The target was a bacterial DnaD domain protein. The site of interest lay near its N terminus, where a short loop and the helices that follow it present a mixture of hydrophobic and charged side chains.

Target sequence: MAERRMFAKTIIDSDAFLDMPLSSQALYFHLSMRADDDGFINNPKKIQRMVGCGDDDLKLLMAKKFILVFESGVIVIKHWKIHNYIRNDRYKPTLYQEEKAMLTDKESKAYTFSTNVLEPNENVGIPIDNQPVYQMDTQVRLGKDRLGKDRLVVIQKKIHDYYENNGFGSITHKTITDFAYWLEDLINIGATDEDAGEMIIHALGIAIDNNVRKYSYVNSILKDWEKRKFTSVKQVKSEDIKTANKQSKQPAGNRKPRSESYVAMQYEVFIREKQFDSGLTLTEYAKRKKLKTEEVEELKQYIAKQGEPN

Starting sequence of the 64-residue minibinder: NHHSEMERKRRFTHKVFKLLQRFDEKYGRMSPAQQRAFKAGIERAIRTADEELMDRLIRAIDAV

Here is the predicted structure of the unmutated complex.
Amino acid sequence: MAERRMFAKTIIDSDAFLDMPLSSQALYFHLSMRADDDGFINNPKKIQRMVGCGDDDLKLLMAKKFILVFESGVIVIKHWKIHNYIRNDRYKPTLYQEEKAMLTDKESKAYTFSTNVLEPNENVGIPIDNQPVYQMDTQVRLGKDRLGKDRLVVIQKKIHDYYENNGFGSITHKTITDFAYWLEDLINIGATDEDAGEMIIHALGIAIDNNVRKYSYVNSILKDWEKRKFTSVKQVKSEDIKTANKQSKQPAGNRKPRSESYVAMQYEVFIREKQFDSGLTLTEYAKRKKLKTEEVEELKQYIAKQGEPN
Amino acid sequence: NHHSEMERKRRFTHKVFKLLQRFDEKYGRMSPAQQRAFKAGIERAIRTADEELMDRLIRAIDAV
Repeated sequence: MAERRMFAKTIIDSDAFLDMPLSSQALYFHLSMRADDDGFINNPKKIQRMVGCGDDDLKLLMAKKFILVFESGVIVIKHWKIHNYIRNDRYKPTLYQEEKAMLTDKESKAYTFSTNVLEPNENVGIPIDNQPVYQMDTQVRLGKDRLGKDRLVVIQKKIHDYYENNGFGSITHKTITDFAYWLEDLINIGATDEDAGEMIIHALGIAIDNNVRKYSYVNSILKDWEKRKFTSVKQVKSEDIKTANKQSKQPAGNRKPRSESYVAMQYEVFIREKQFDSGLTLTEYAKRKKLKTEEVEELKQYIAKQGEPN
Repeated sequence: NHHSEMERKRRFTHKVFKLLQRFDEKYGRMSPAQQRAFKAGIERAIRTADEELMDRLIRAIDAV
């Protein structure tokens, strides 16, 4: 079961919250649902764009102190601990330990910036220079069954290990943060947790193949895929095959089953064409698109899997 | 009056929360096409404060 985020009525039924436009309220809920177990979000602007909110909605949340903003661009849900209780065996500490060290919640359950000058801050979030190990020192908590946050920690470790094992050098805190950002961005445009991780691994593989073992090159690849709305490695590879087929002008012949994203693309095209041609059958669509027998069967199964699509 | 307006605001707030929570719970079970369709519907329902559309979206998401 997916873990539900909770919201305290003392906060969401307050006049300060209720007076905001529904778009600002929706942004708050979206941020809270994508926060880590300490209430931190690394890229609020990507979430803002996904939900169709303007900059004014984010500014309103900041002005009303529903979120706290750090110079790094990370934000935190001020009332996180009032809203949510994470069991100790499920709790995953935030990656944003430097930001967390700037906060206190000892006077209330709400986060506030620490003004205590008598502590130089012995609670430094990053205990050791060159901290790939402290990312791995995160306690494995019992995840909620099929919970995305536990999976993302495993995926992040896989990315970081692949990076270091393939000659990119020791992974820095900045690069760890940048990959966490990429995971969130790819998931926000529609990738599953697993697919987002595999796309980052695939981009690293391309850099290895081209002998350009630099984060900036991997970043360029990921930016291109984000712009093109790719959500899986199978989709990336499928587009390469289509480009090659157009150039070669050779028939592809009988093909093995396509990736789920390819089948999903065919489904979307079929539904859109049916909107303009209400008599269009799957058989006529398949003939017009020259789909192979295997592709037609996969599409039939995909349609049935959608339950009751129109 | 102000009290009646605040009760309406609470009802909409709780319905927006329910809609977004149900969408998040079912997101991983949705196809990419369903994900896009629900995102567009939710954005429209919030922008227009269309309570009937929110109710229909909740029911459709629950059926996923």

All structures and outcomes here were computed rather than measured, with each mutation judged from its predicted interface.

## Design 1: D24E

D24E lengthened an acidic side chain in the binder's first helix. Asp24 had no assignable partners, because the starting design, the initial running best, could not be placed reliably on the target. In the prediction, the variant looked like a worse binder than the running best. Its placement was also uncertain, so I could not give a structural reason.

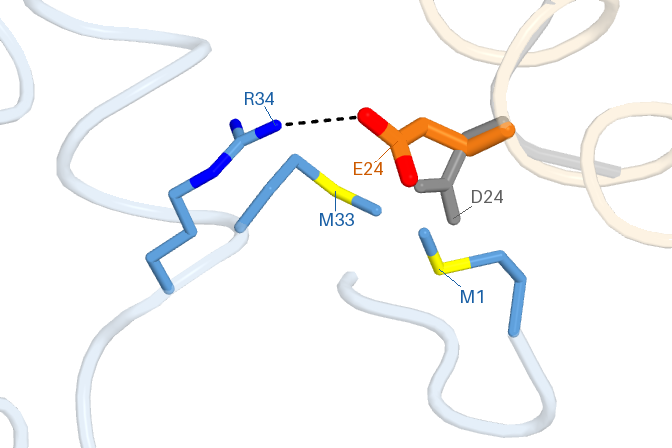
D24E with target Met1, Met33 and Arg34, showing the old side chain in gray, the new one in orange and target residues in blue. In every panel, a dashed line is a polar contact in that particular model; the discussion ignores those that don't recur across predictions.

## Design 2: E25Q

E25Q removed the charge from the binder's neighbouring Glu25, whose contacts were likewise unknown. With E25Q installed, the binder was predicted to be inferior, and the mutation was dropped. The glutamine had no dependable contacts to explain this.

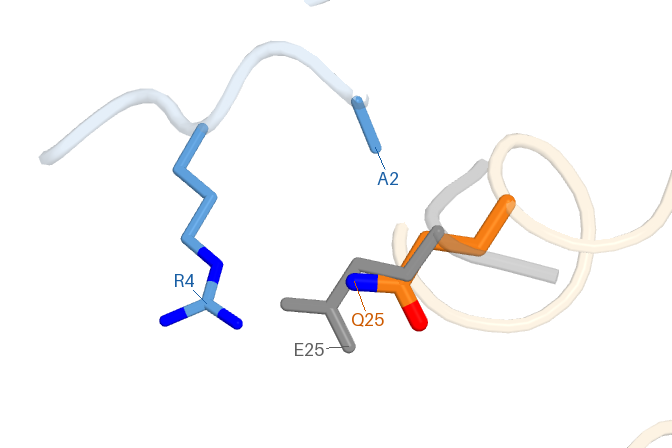
E25Q with target Ala2 and Arg4.

## Design 3: K9N+E43S

K9N+E43S put a small, neutral polar residue in each of the binder's first two helices, replacing charged residues with no defined partners. The computed affinity came out behind that of the running best. No clear binding mode emerged, and the two effects could not be separated.

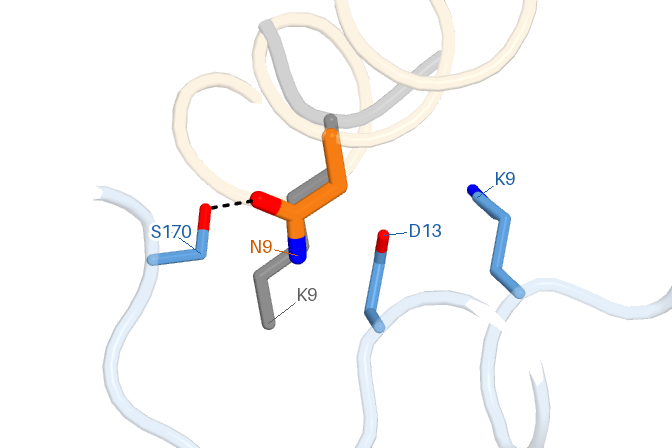
K9N with target Lys9, Asp13 and Ser170.

## Design 4: R10K+Y27R

R10K+Y27R exchanged one basic residue for another and replaced an aromatic ring with a positive charge, both at first-helix positions without established contacts. According to the prediction, the variant bound worse than the running best. Its position on the target remained unresolved, and neither mutation could be blamed alone.

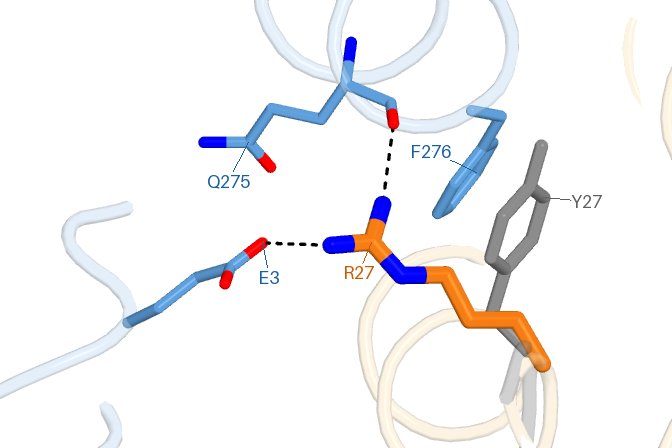
Y27R with target Glu3, Gln275 and Phe276.

## Design 5: Q21W+K39H

Q21W+K39H introduced rings at binder Gln21 in the first helix and Lys39 in the second, neither of which had a known partner. Set against the running best, its modelled binding was inferior. Neither ring could be located on the target with any confidence.

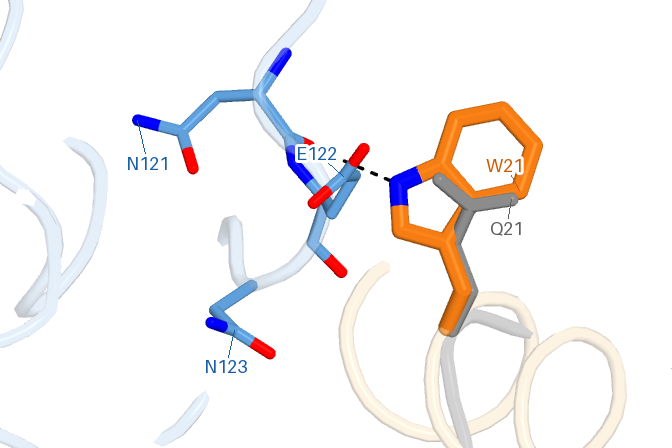
Q21W with target Asn121, Glu122 and Asn123.

## Design 6: V16Y+L20Y

V16Y+L20Y replaced two aliphatic residues one turn apart on the binder's first helix, their contacts still undefined. The variant was predicted to lose affinity. Two tyrosines add considerable bulk to one helical face, but without a credible pose, crowding was only a guess.

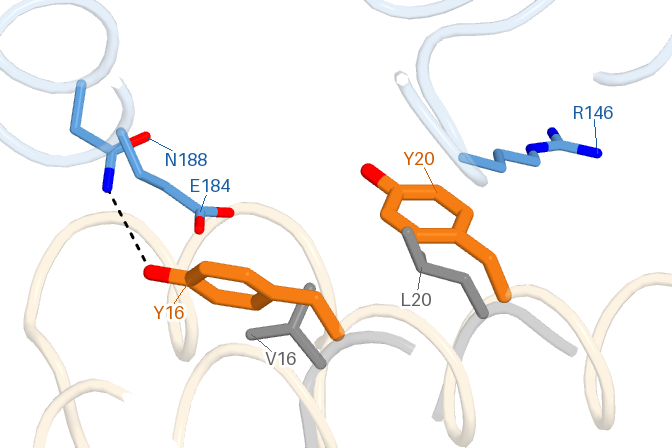
V16Y and L20Y with target Arg146, Glu184 and Asn188.

## Design 7: Q21W

Q21W was next made alone, again in a background where binder Gln21 had no assignable contacts. In the model it looked like a worse binder than the running best. The tryptophan was therefore unfavorable even without K39H, although the uncertain structure did not reveal why.

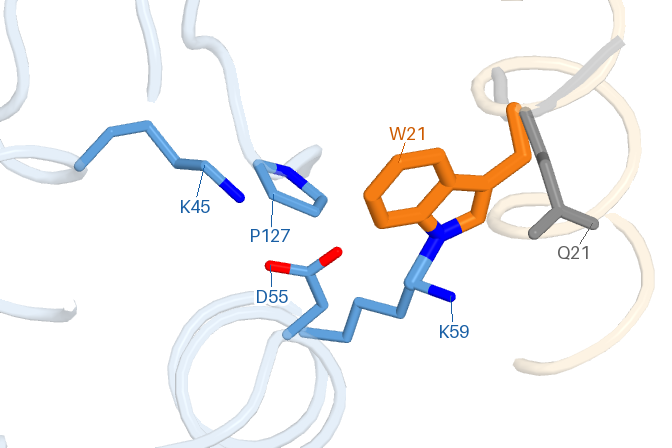
Q21W with target Lys45, Asp55, Lys59 and Pro127.

## Design 8: Q34M

Q34M substituted a hydrophobic thioether for the amide of binder Gln34, a second-helix residue with no identified partner. With the methionine installed, the binder was expected to be inferior. It had no settled orientation from which to read a cause.

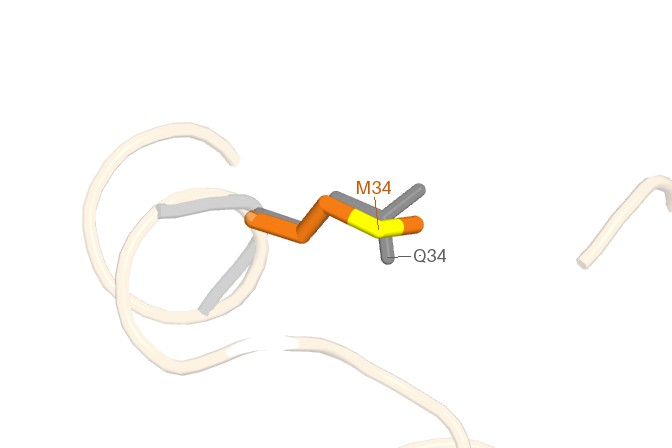
Q34M, with no target residue near enough to be drawn.

## Design 9: E25N

E25N both shortened and neutralized binder Glu25, whose partners remained undetermined. Its predicted affinity came out behind that of the running best, which was still the starting design. Both amides had thus fared worse than glutamate in this background, with no trustworthy contacts to account for it.

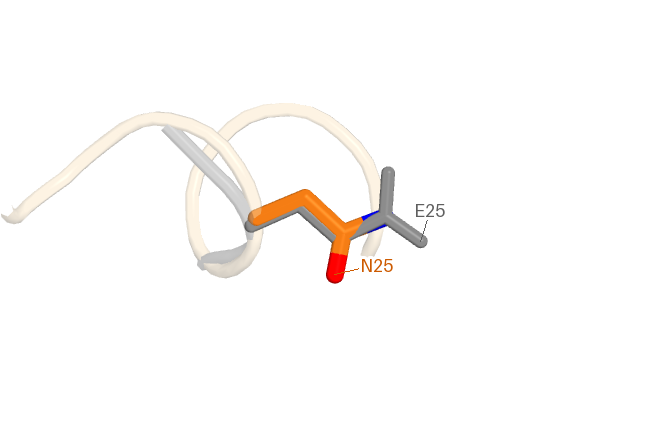
E25N, with no target residue within drawing distance.

## Design 10: F17A

F17A cut binder Phe17, a first-helix residue without defined contacts, back to a methyl group. According to the prediction, this variant bound better, and it became the running best.

The binder now took up a well-defined position, with Ala17 resting against target Phe29. My inference was that the target already supplied the aromatic bulk here, so a second ring kept the helix from seating, whereas alanine let it approach closely.

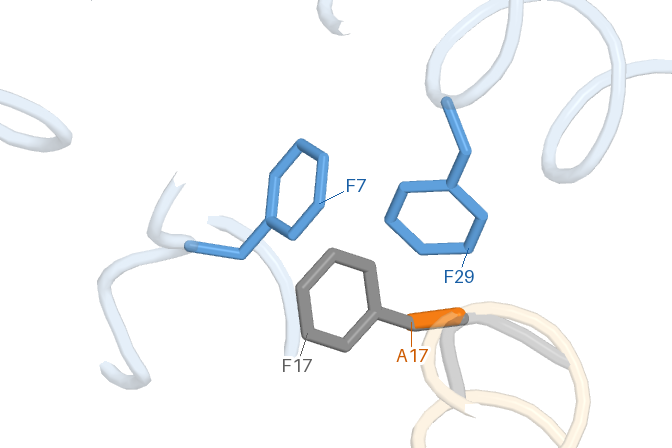
F17A with target Phe7 and Phe29.

## Design 11: L20H

L20H, made on the F17A background, replaced a first-helix leucine that lay against target Ala26, Phe29 and His30. Compared with the running best, its computed binding was far inferior, and Leu20 stayed.

The variant could no longer be docked reliably. Leucine probably served as a hydrophobic anchor, and a flat, more polar imidazole would be a poor substitute in both shape and ease of burial.

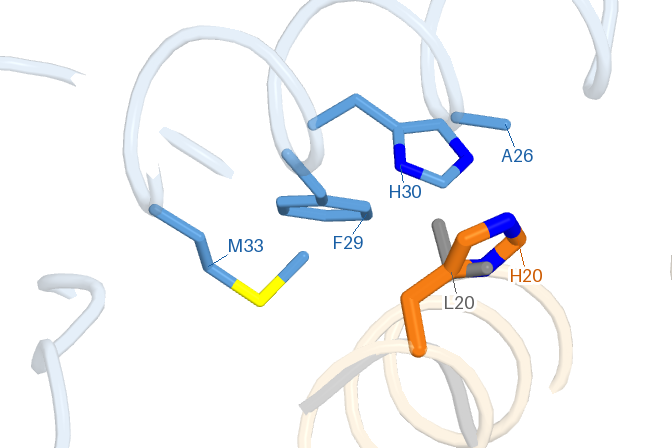
L20H with target Ala26, Phe29, His30 and Met33.

## Design 12: V16L

V16L added one carbon to binder Val16, which touched target Ala26 and Phe29 from the first helix. The variant was predicted to gain affinity, and V16L was carried forward with F17A.

Leu16 kept both contacts and also reached target Leu22 and Gln25. The longer side chain probably filled this surface more completely, and leucine also suits a helix better than β-branched valine. Size alone need not help, though the earlier tyrosine here was hard to interpret because it came with L20Y and with Phe17 still present.

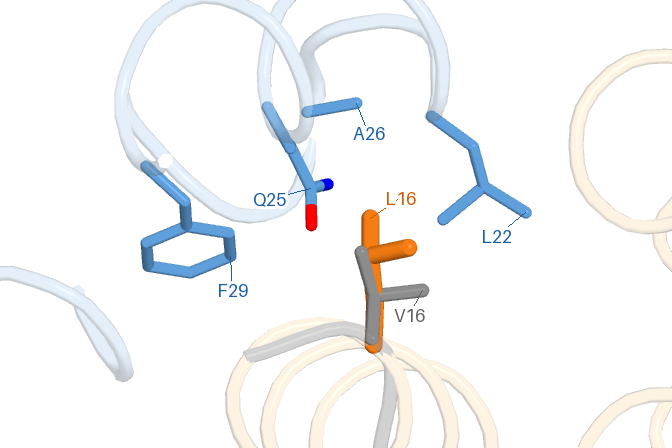
V16L with target Leu22, Gln25, Ala26 and Phe29.

## Design 13: F12I+E43D

F12I+E43D changed binder Phe12, which leaned on target Leu22 from the first helix, and Glu43, which just grazed target Val51 from the second. In the prediction it looked like a far better binder than the running best, and both mutations were kept.

Ile12 still met target Leu22, and Asp43 still only brushed Val51, so the contacts did not explain so large a gain. Isoleucine may have fitted more neatly against the leucine than a ring did, but neither mutation was tested alone.

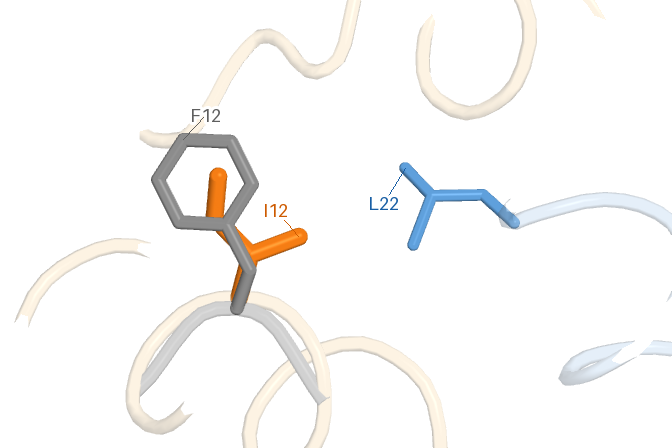
F12I with target Leu22.

## Design 14: R10K

R10K was now made alone, at a first-helix arginine that lay alongside target Asp13 and Leu18. With lysine installed, the binder was predicted to be about equivalent, and the running best kept Arg10.

Lys10 touched the same two residues. Either long, basic side chain apparently served, offering methylene groups to the leucine and a positive charge near the aspartate.

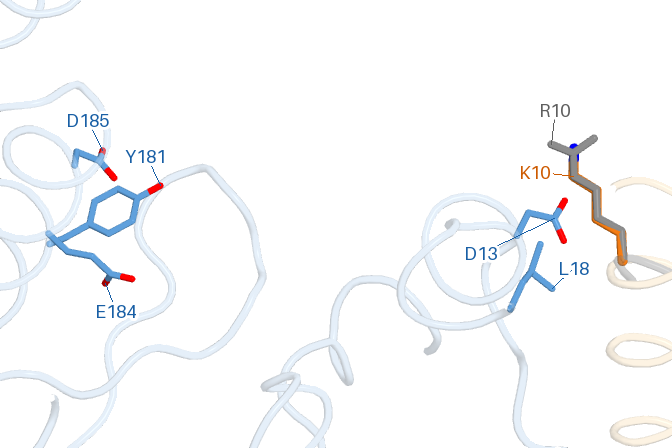
R10K with target Asp13, Leu18, Tyr181, Glu184 and Asp185.

## Design 15: E25Q

E25Q returned in a background where binder Glu25 formed a salt bridge with target Arg4. Its computed affinity came out about even with the running best, and the mutation was not retained.

Gln25 made only glancing contact with that arginine. Binder Gln21 also lost its packing against it, while binder Arg22 was no longer close to its like charge. Relief of that repulsion may have offset the lost attraction. The penalty seen in the starting background did not recur, so the value of this charge seemed to depend on context.

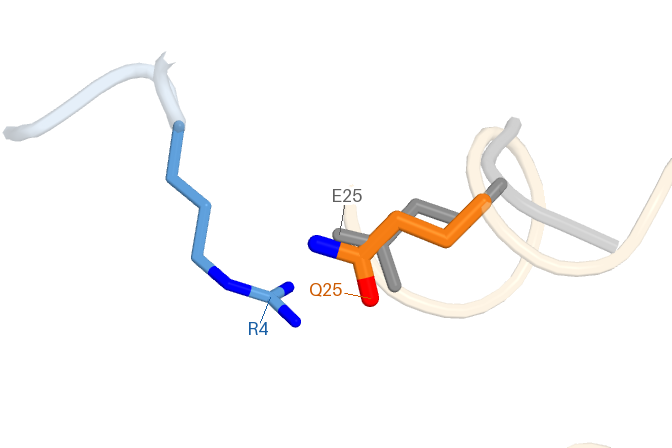
E25Q with target Arg4.

## Design 16: T13M

T13M replaced a first-helix threonine that nestled among target Ile12, Phe17, Leu18 and Gln25 and hydrogen-bonded to the last of these. According to the prediction, the variant bound worse than the running best, so Thr13 stayed.

Met13 additionally reached target Asp13 and Phe29, but the hydrogen bond disappeared and the binder shifted. Binder Met6 picked up target Asp15, while binder His14 and Gln21 lost their packing on target Ile12 and Met33, respectively. The larger side chain probably displaced the helix, costing more than its extra contacts returned.

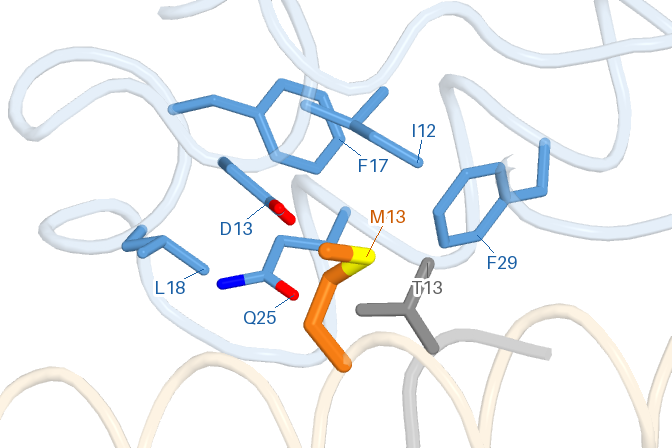
T13M with target Ile12, Asp13, Phe17, Leu18, Gln25 and Phe29.

## Design 17: H3N

H3N altered binder His3, near the start of the first helix, which had no persistent contact with the target. Set against the running best, its modelled binding was essentially indistinguishable, and the mutation was not adopted. Asn3 found no steady partner either, consistent with a position outside the interface.

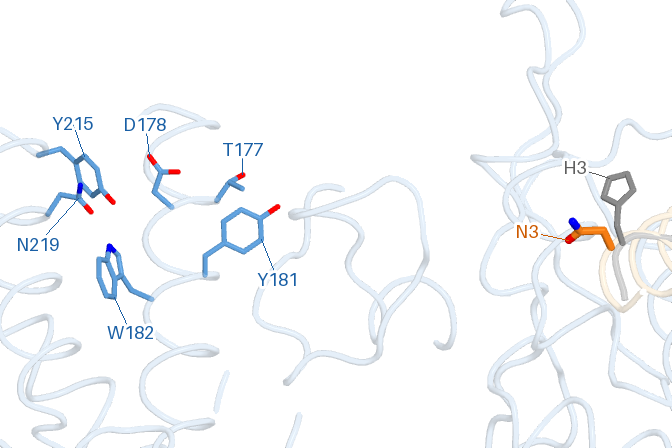
H3N with target Thr177, Asp178, Tyr181, Trp182, Tyr215 and Asn219.

## The final complex and the target's preferences

The overall best was design 13, which carried F12I+V16L+F17A+E43D. It had a confidently modelled interface and was predicted to bind far better than the start.

Final sequence: NHHSEMERKRRITHKLAKLLQRFDEKYGRMSPAQQRAFKAGIDRAIRTADEELMDRLIRAIDAV

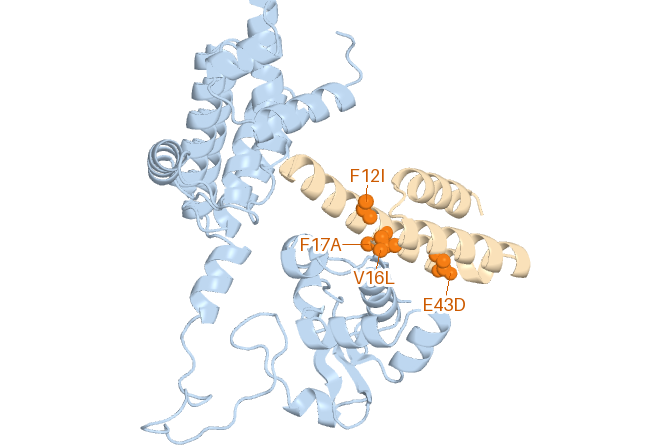
The whole final complex, with the target in pale blue, the binder in pale orange and side chains that differ from the start as orange spheres.

The predictions favored a binder whose first helix laid a closely fitted, largely aliphatic face across the target's N-terminal helices. At its centre they favored a small residue at position 17, where alanine met target Phe7 and Phe29, flanked by leucines at 16 and 20 covering the surface from target Leu22 to His30. Binder Ile12 extended this face, though its benefit was seen only together with Asp43. Position 13 was better served by compact threonine, with its hydrogen bond to target Gln25, than by methionine.

Polar contacts surrounded this core. Binder His14 hydrogen-bonded to target Asp13, and binder Gln21 and Lys39 to the backbones of target Arg5 and Met50, respectively. Binder Asp24 and Glu25 paired with target Arg34 and Arg4, while binder Ile46 added packing on target Leu22 and Ser23. Most of these were not varied in a well-placed binder, so their importance was less certain, and conservative changes at binder positions 3, 10 and 25 made little difference in the final background.

The predictions argued most clearly against phenylalanine at binder position 17, histidine at 20 and methionine at 13. They favored side chains sized to let the helix sit close to the target, with the leucine anchor and the threonine hydrogen bond preserved.